# A helical minibinder against a bacterial SRPBCC family protein

The surface covered by the binder combined an oily helical patch with neighbouring strands and loops that carried hydrophobic and positively charged side chains. It belonged to a bacterial SRPBCC family protein, and the 93-residue minibinder lay against it using its first and third helices. All structures and binding outcomes here were computed, not measured.

Target sequence: MQHLIHWPRRFHPDVAPIHIKNELHTSATPDQVWVSLIKARHWPRWYPNAKRVMTGDADLNADSIFHWTTFGVRLKSVVAEFIPNERIAWSAKGLGVDVYHAWLIEKTPNGCKITTEETQYGWACKLSHKIWPNRMYKQHQVWLENLSQKASEVTTN

Starting binder sequence: NSDYRDLFDRILAEFERMLRQWERGGDGGSRAQIRANLAQVRRMLRRLRRALREIDRDDDADDPDLQFLREQIESLIRAIEIYEAYLERKLRR

Modelled complex:
Amino acid sequence: MQHLIHWPRRFHPDVAPIHIKNELHTSATPDQVWVSLIKARHWPRWYPNAKRVMTGDADLNADSIFHWTTFGVRLKSVVAEFIPNERIAWSAKGLGVDVYHAWLIEKTPNGCKITTEETQYGWACKLSHKIWPNRMYKQHQVWLENLSQKASEVTTN
Amino acid sequence: NSDYRDLFDRILAEFERMLRQWERGGDGGSRAQIRANLAQVRRMLRRLRRALREIDRDDDADDPDLQFLREQIESLIRAIEIYEAYLERKLRR
Repeated sequence: MQHLIHWPRRFHPDVAPIHIKNELHTSATPDQVWVSLIKARHWPRWYPNAKRVMTGDADLNADSIFHWTTFGVRLKSVVAEFIPNERIAWSAKGLGVDVYHAWLIEKTPNGCKITTEETQYGWACKLSHKIWPNRMYKQHQVWLENLSQKASEVTTN
Repeated sequence: NSDYRDLFDRILAEFERMLRQWERGGDGGSRAQIRANLAQVRRMLRRLRRALREIDRDDDADDPDLQFLREQIESLIRAIEIYEAYLERKLRR
């Protein structure tokens, strides 16, 4: 019952108006998940809600600022936490969107557990949540499931 | 370029006023009010979609500043479409 995500104070789930949490157990290793996750420029190939991801010619890193479109909203995302094979988190802003999104990868005997959590501010997030209260949760689960599948395809030597 | 920016700013301000009213519970009224709001939203969408088509045919379509504005217009369209769907659901109830 402990909060494993390192939340900035404003974005803590006890404070923010919207909190979405998803988990998935996978047989993929932490390294396989990590490599797939930080290749954000490839998300549009396997995650339907990611479009026009602009990270430069690099994988995400501790200094990344990247732009992408999700659910029709163009976001500017700034990486705030980056611990390889373990944690990545970013703040993101767009028209009516002000969010913090965090990922945690925890090694298990048979692979890892992937957690993704997001807290949200902004009128667009509030409106979407009121109209479709389960949509973001369901789509974040799709993101996790497709990430797991993609990670399982990674060959680590 | 300034014409597209002016259109975006005006429609954004109009939409934000509608959303502030919604947040106060002000658009939960009569079916006539919901229909009026829906008509207003559809007019906003028609104007924004026309602007996208005009940008795509503009001689300066590859200009980075115009492309950034295009992305902002697309984002506003998506936000307004969310509210349109909400209003349509209310009319079916």

At the outset, the binder's Phe15, Leu19, Trp22, Ala79, Ile82, Tyr83 and Tyr86 covered the target's helical patch around Trp123, Leu127 and Ile131. The binder's Leu12 and Leu76 met the target's Leu95, while its Glu71 reached the target's Arg52 and Arg74. Each step made one swap in the parent sequence, meaning the best design up to that point, and was judged against it.

## Charges around the rim

The first swap, E23K in helix 1, was predicted to weaken binding. The binder's Glu23 had only grazed the target's Lys126, and with lysine in its place the complex could not be modelled with confidence. Putting one positive charge near another may have been the cost. The parent sequence kept its glutamate.

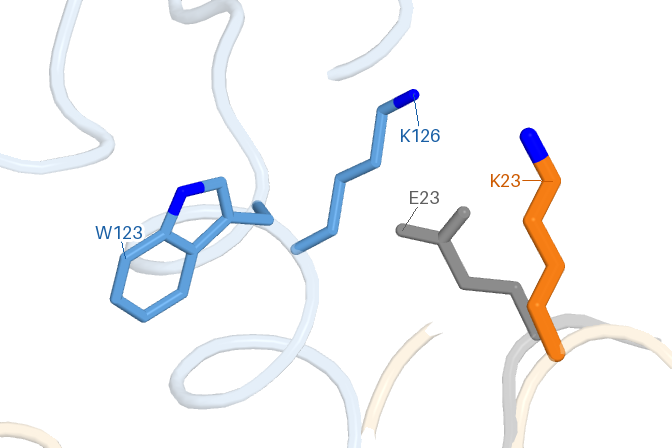
E23K, laid onto the earlier design's pose near the target's Trp123 and Lys126, with the old side chain gray, the new one orange and target residues blue. Throughout, dashed lines are the polar contacts of just the one model drawn; the text counts only contacts that most of the models share.

In helix 3, E71D was predicted to strengthen binding. The binder's Glu71 had rested against the target's Arg52 and formed salt bridges with both Arg52 and Arg74. Aspartate, one methylene shorter, kept the bridge to Arg52 and simply lay against Arg74. A less flexible acid may have paid a smaller price for holding still, although the contacts alone did not explain the gain. Asp71 entered the parent sequence.

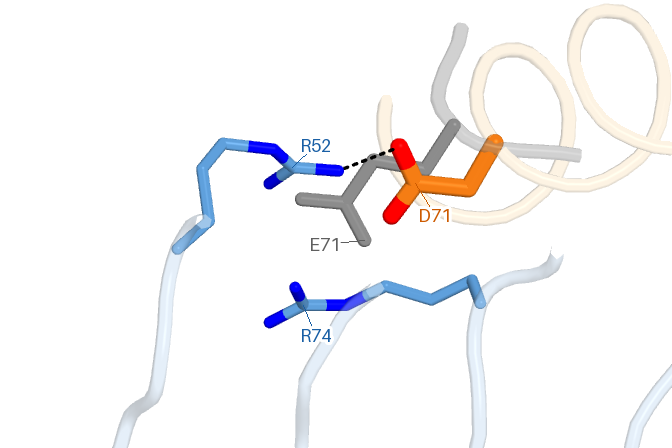
E71D beside the target's Arg52 and Arg74.

Back in helix 1, E23R was predicted to be very harmful. The glutamate's light touch on the target's Lys126 again gave way to a complex with no reliable placement. Arginine and lysine both reversed the charge, so repulsion from Lys126 was a plausible shared cause. Glu23 stayed.

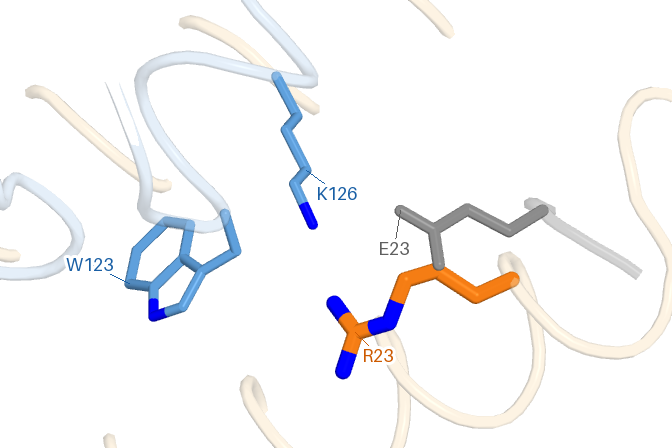
E23R near the target's Trp123 and Lys126.

With D71L, binding was predicted to weaken sharply. The binder's Asp71 had paired with the target's Arg52 and leaned on Arg74, whereas leucine only brushed Arg52. The binder's Arg78 also lost contact with the target's Gly72. Leucine resembles aspartate in shape but has no charge, which suggested that the negative charge mattered here. The swap was dropped.

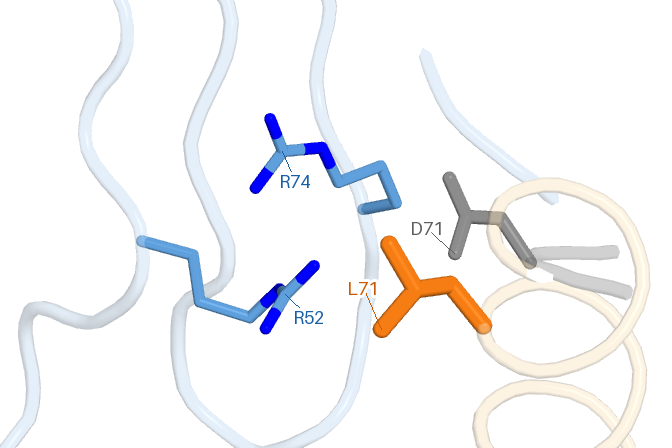
D71L with the target's Arg52 and Arg74.

D71R, at the same position, was predicted to be harmful. Arginine still lay against the target's Arg74, but it gave up the aspartate's salt bridge to Arg52 and brought a positive charge close to that of Arg74. Its retained contact may explain why it cost less than leucine. Both acids had fared better than either alternative, and Asp71 remained.

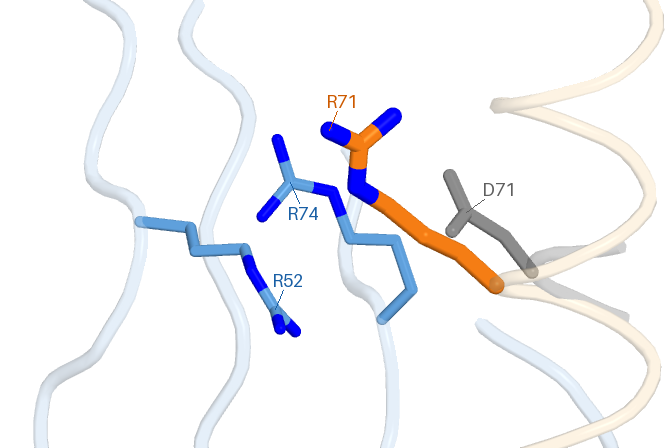
D71R next to the target's Arg52 and Arg74.

## Along the hydrophobic face and its border

The helix 1 swap L12W was predicted to weaken binding greatly. In the parent sequence, Leu12 touched the target's Leu95 and Trp123, linking a loop to the helical patch. The tryptophan variant yielded no trustworthy pose. Its large, rigid ring probably needed more room than this spot offered, so leucine was retained.

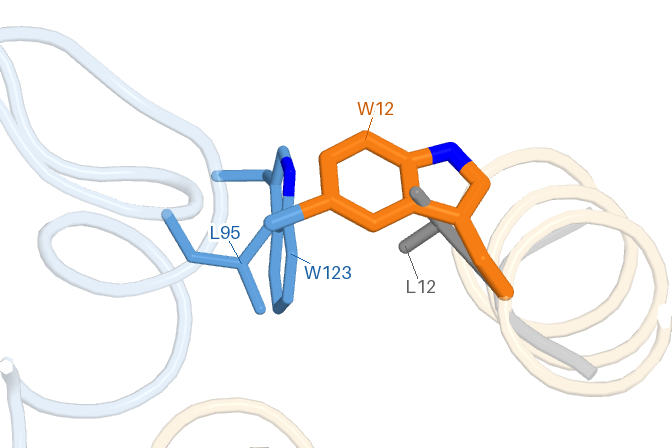
L12W with the target's Leu95 and Trp123.

Shortening another helix 3 acid, with E74D, was predicted to be harmful. The binder's Glu74 had made glancing contact with the target's Arg52 and Gly72, and aspartate made no lasting contact at all. Lost reach may have contributed, as may aspartate's lower tendency to form a helix. The change that helped at position 71 did not transfer, and Glu74 stayed.

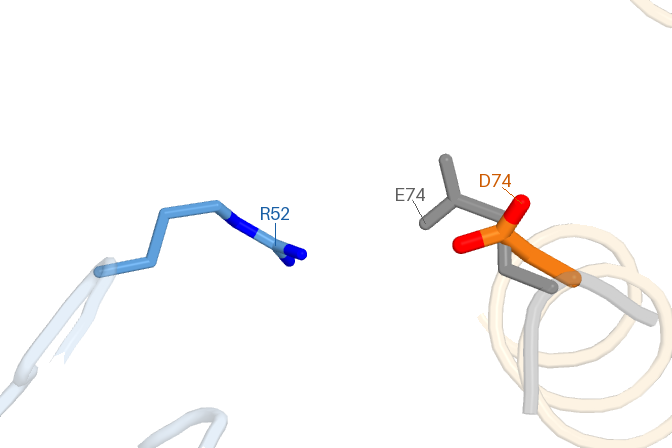
E74D near the target's Arg52.

For L76I, the prediction was much weaker binding. The binder's Leu76 had nestled against the target's Leu95, but the isoleucine variant could not be placed reliably. These side chains are equal in size, yet isoleucine branches next to the backbone, which changes its shape and makes it less comfortable in a helix. Either effect could have disturbed the fit, and the swap was set aside.

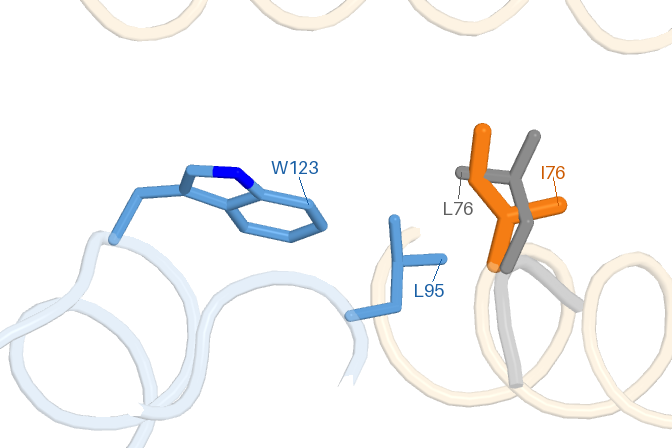
L76I alongside the target's Leu95 and Trp123.

Farther along helix 3, Y86L was predicted to do substantial harm to binding. The binder's Tyr86 had covered the target's Ile131, and with leucine the modelled arrangement became uncertain. Leucine is hydrophobic too, but it may have lacked the reach and broad face of the aromatic ring. The parent sequence kept Tyr86.

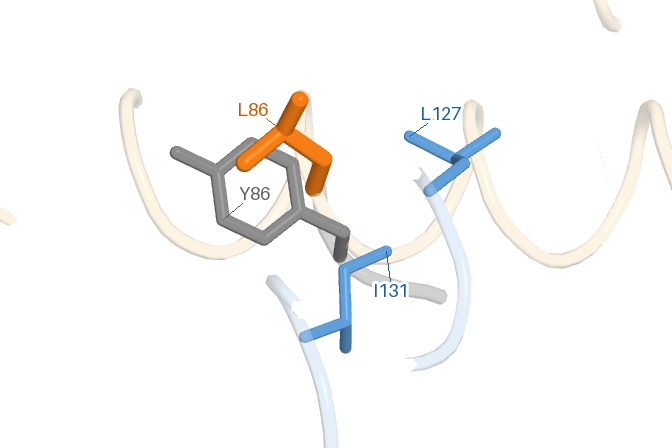
Y86L by the target's Leu127 and Ile131.

## Away from the contact surface

L52A, in the binder's helix 2, was predicted to be helpful. Neither leucine nor alanine held any contact with the target, but the binder's Trp22 now also reached the target's Ile131. A smaller side chain may have let the helices settle differently against one another, though any such effect was indirect and uncertain. Ala52 was carried forward.

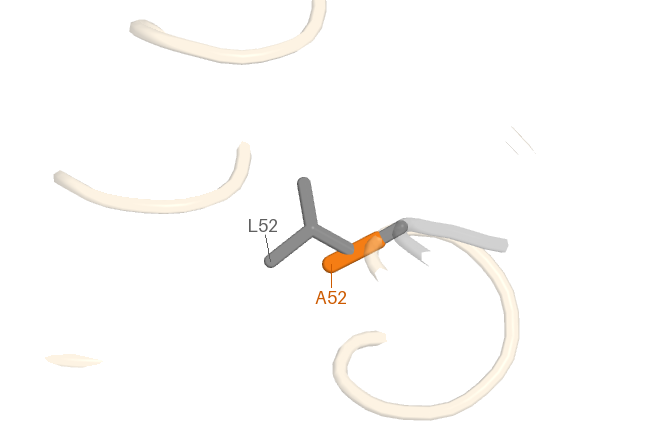
L52A, with no target residue close enough to be drawn.

Near the end of helix 3, R92A was predicted to be harmless, leaving binding about the same. The binder's Arg92 had no persistent contact with the target, and neither did alanine, so the interface apparently had little use for this charge. With nothing gained, the parent sequence was unchanged.

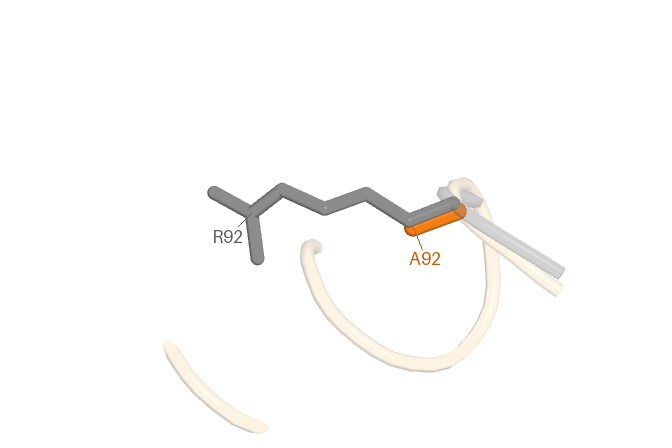
R92A, with no target residue near enough to appear.

## Around the target's Trp123

E16D, in helix 1, was predicted to weaken binding markedly. The binder's Glu16 had formed a hydrogen bond with the target's Trp123, while the aspartate variant produced no dependable model of the complex. Hydrogen bonds are sensitive to distance and angle, and the shorter acid probably fell short of the tryptophan's ring NH. Glu16 was kept.

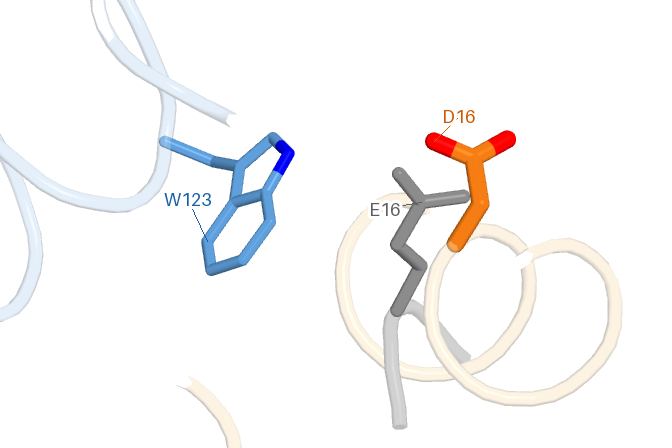
E16D beside the target's Trp123.

Adding a hydroxyl through F15Y was predicted to be strongly harmful. The binder's Phe15 had lain against the target's Trp123 and Leu127, but tyrosine kept only Trp123. The binder's Leu12 also lost Trp123, and its Trp22 lost the target's Ile131. A polar tip in these oily surroundings may have shifted helix 1, spreading the damage beyond one position. Phenylalanine stayed.

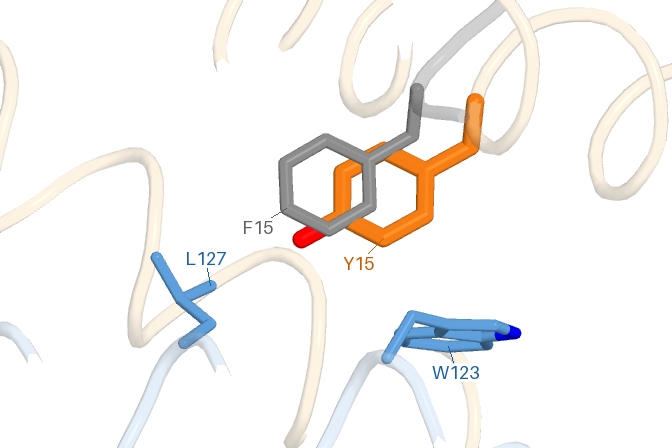
F15Y with the target's Trp123 and Leu127.

## Helix 3 and the target's loops and strands

The swap E74H was predicted to weaken binding. In this parent sequence Glu74 only skimmed the target's Gly72, and histidine had no stable contact. Aspartate had also fallen behind here, so negative charge alone seemed insufficient. Glutamate's reach or its suitability for a helix may have mattered, but such faint contacts could not settle the question. Glu74 remained.

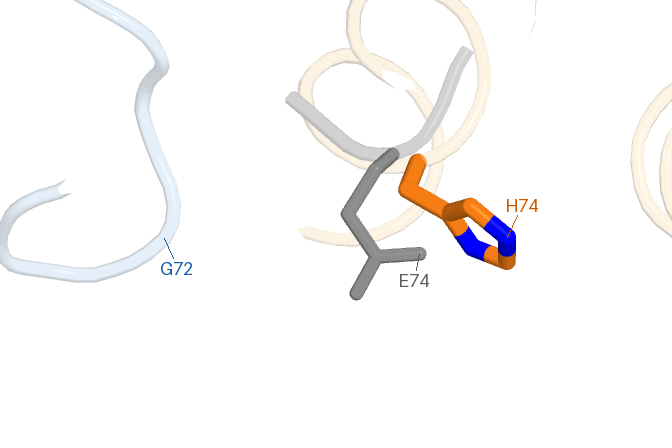
E74H near the target's Gly72.

A large loss of binding was predicted for R89M. The binder's Arg89 had just brushed the target's Ile131 and Trp132, yet the methionine variant had no convincing placement. Those slight contacts did not account for so large an effect, and the arginine was retained.

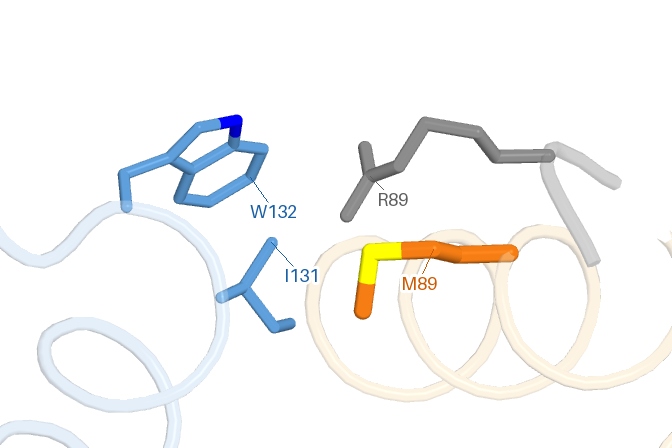
R89M near the target's Ile131 and Trp132.

S75A was predicted to strengthen binding. The binder's Ser75 had hydrogen-bonded to the backbone of the target's Arg74 and touched Leu95. Alanine gave up that bond, kept Leu95 and gained the target's Val73, while the binder's Leu76 lost its contact with Leu95. A small nonpolar side chain probably suited these hydrophobic neighbours better than a hydroxyl, and alanine also favors helices. Ala75 joined the parent sequence.

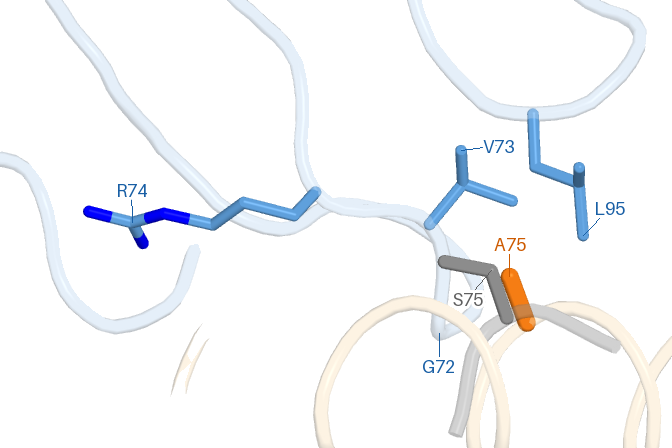
S75A among the target's Gly72, Val73, Arg74 and Leu95.

## Helix 1 and the target's helical patch

Made in the parent sequence that now carried Ala75, E16D was again predicted to be very harmful. The binder's Glu16 still hydrogen-bonded to the target's Trp123, and aspartate once more left the pose unresolved. The same result in both backgrounds supported the idea that this position needed glutamate's length, and the swap was rejected.

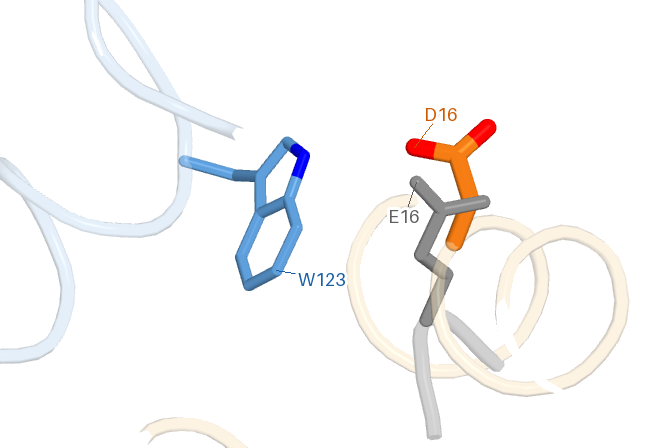
E16D and the target's Trp123.

## What this target wants from a binder

The best design overall carried E71D/L52A/S75A. It was predicted to bind far more strongly than the starting design, and its interface was modelled with confidence.

Final binder sequence: NSDYRDLFDRILAEFERMLRQWERGGDGGSRAQIRANLAQVRRMLRRLRRAAREIDRDDDADDPDLQFLRDQIEALIRAIEIYEAYLERKLRR

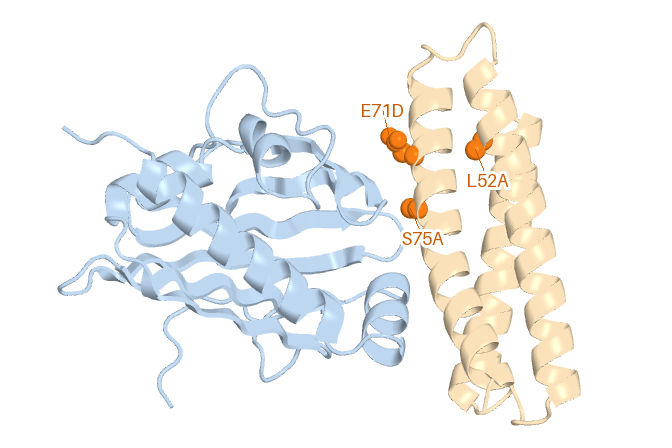
The whole final complex, with the target pale blue, the binder pale orange and the side chains that differ from the start as orange spheres.

The predictions favored a closely fitted hydrophobic face over the target's Trp123, Leu127 and Ile131. The binder's Leu12, Phe15, Leu19 and Ala79 surrounded Trp123, while its Trp22, Ile82, Tyr83 and Tyr86 continued the cover over Leu127 and Ile131, and its Phe8 met the target's Leu95. Many of these positions were never varied. Where they were, the preference was specific: leucine at binder position 12, phenylalanine at 15 and tyrosine at 86. Position 76 also preferred leucine to isoleucine, although that was tested before it lost contact with Leu95.

Around this face, the predictions favored glutamate at binder position 16 to reach the target's Trp123, aspartate at 71 to pair with the target's Arg52, and alanine at 75 against the target's Val73 and Leu95. They also favored alanine at binder position 52 and keeping Glu23, Glu74 and Arg89, despite little or no direct contact.

The changes they disfavored were positive charge at binder positions 23 and 71, loss of the acid at 71, shorter acids at 16 and 74, extra bulk at 12 and a hydroxyl at 15 or 75. On this surface, even swaps between similar side chains were predicted to matter, so length and shape deserved as much attention as charge and hydrophobicity.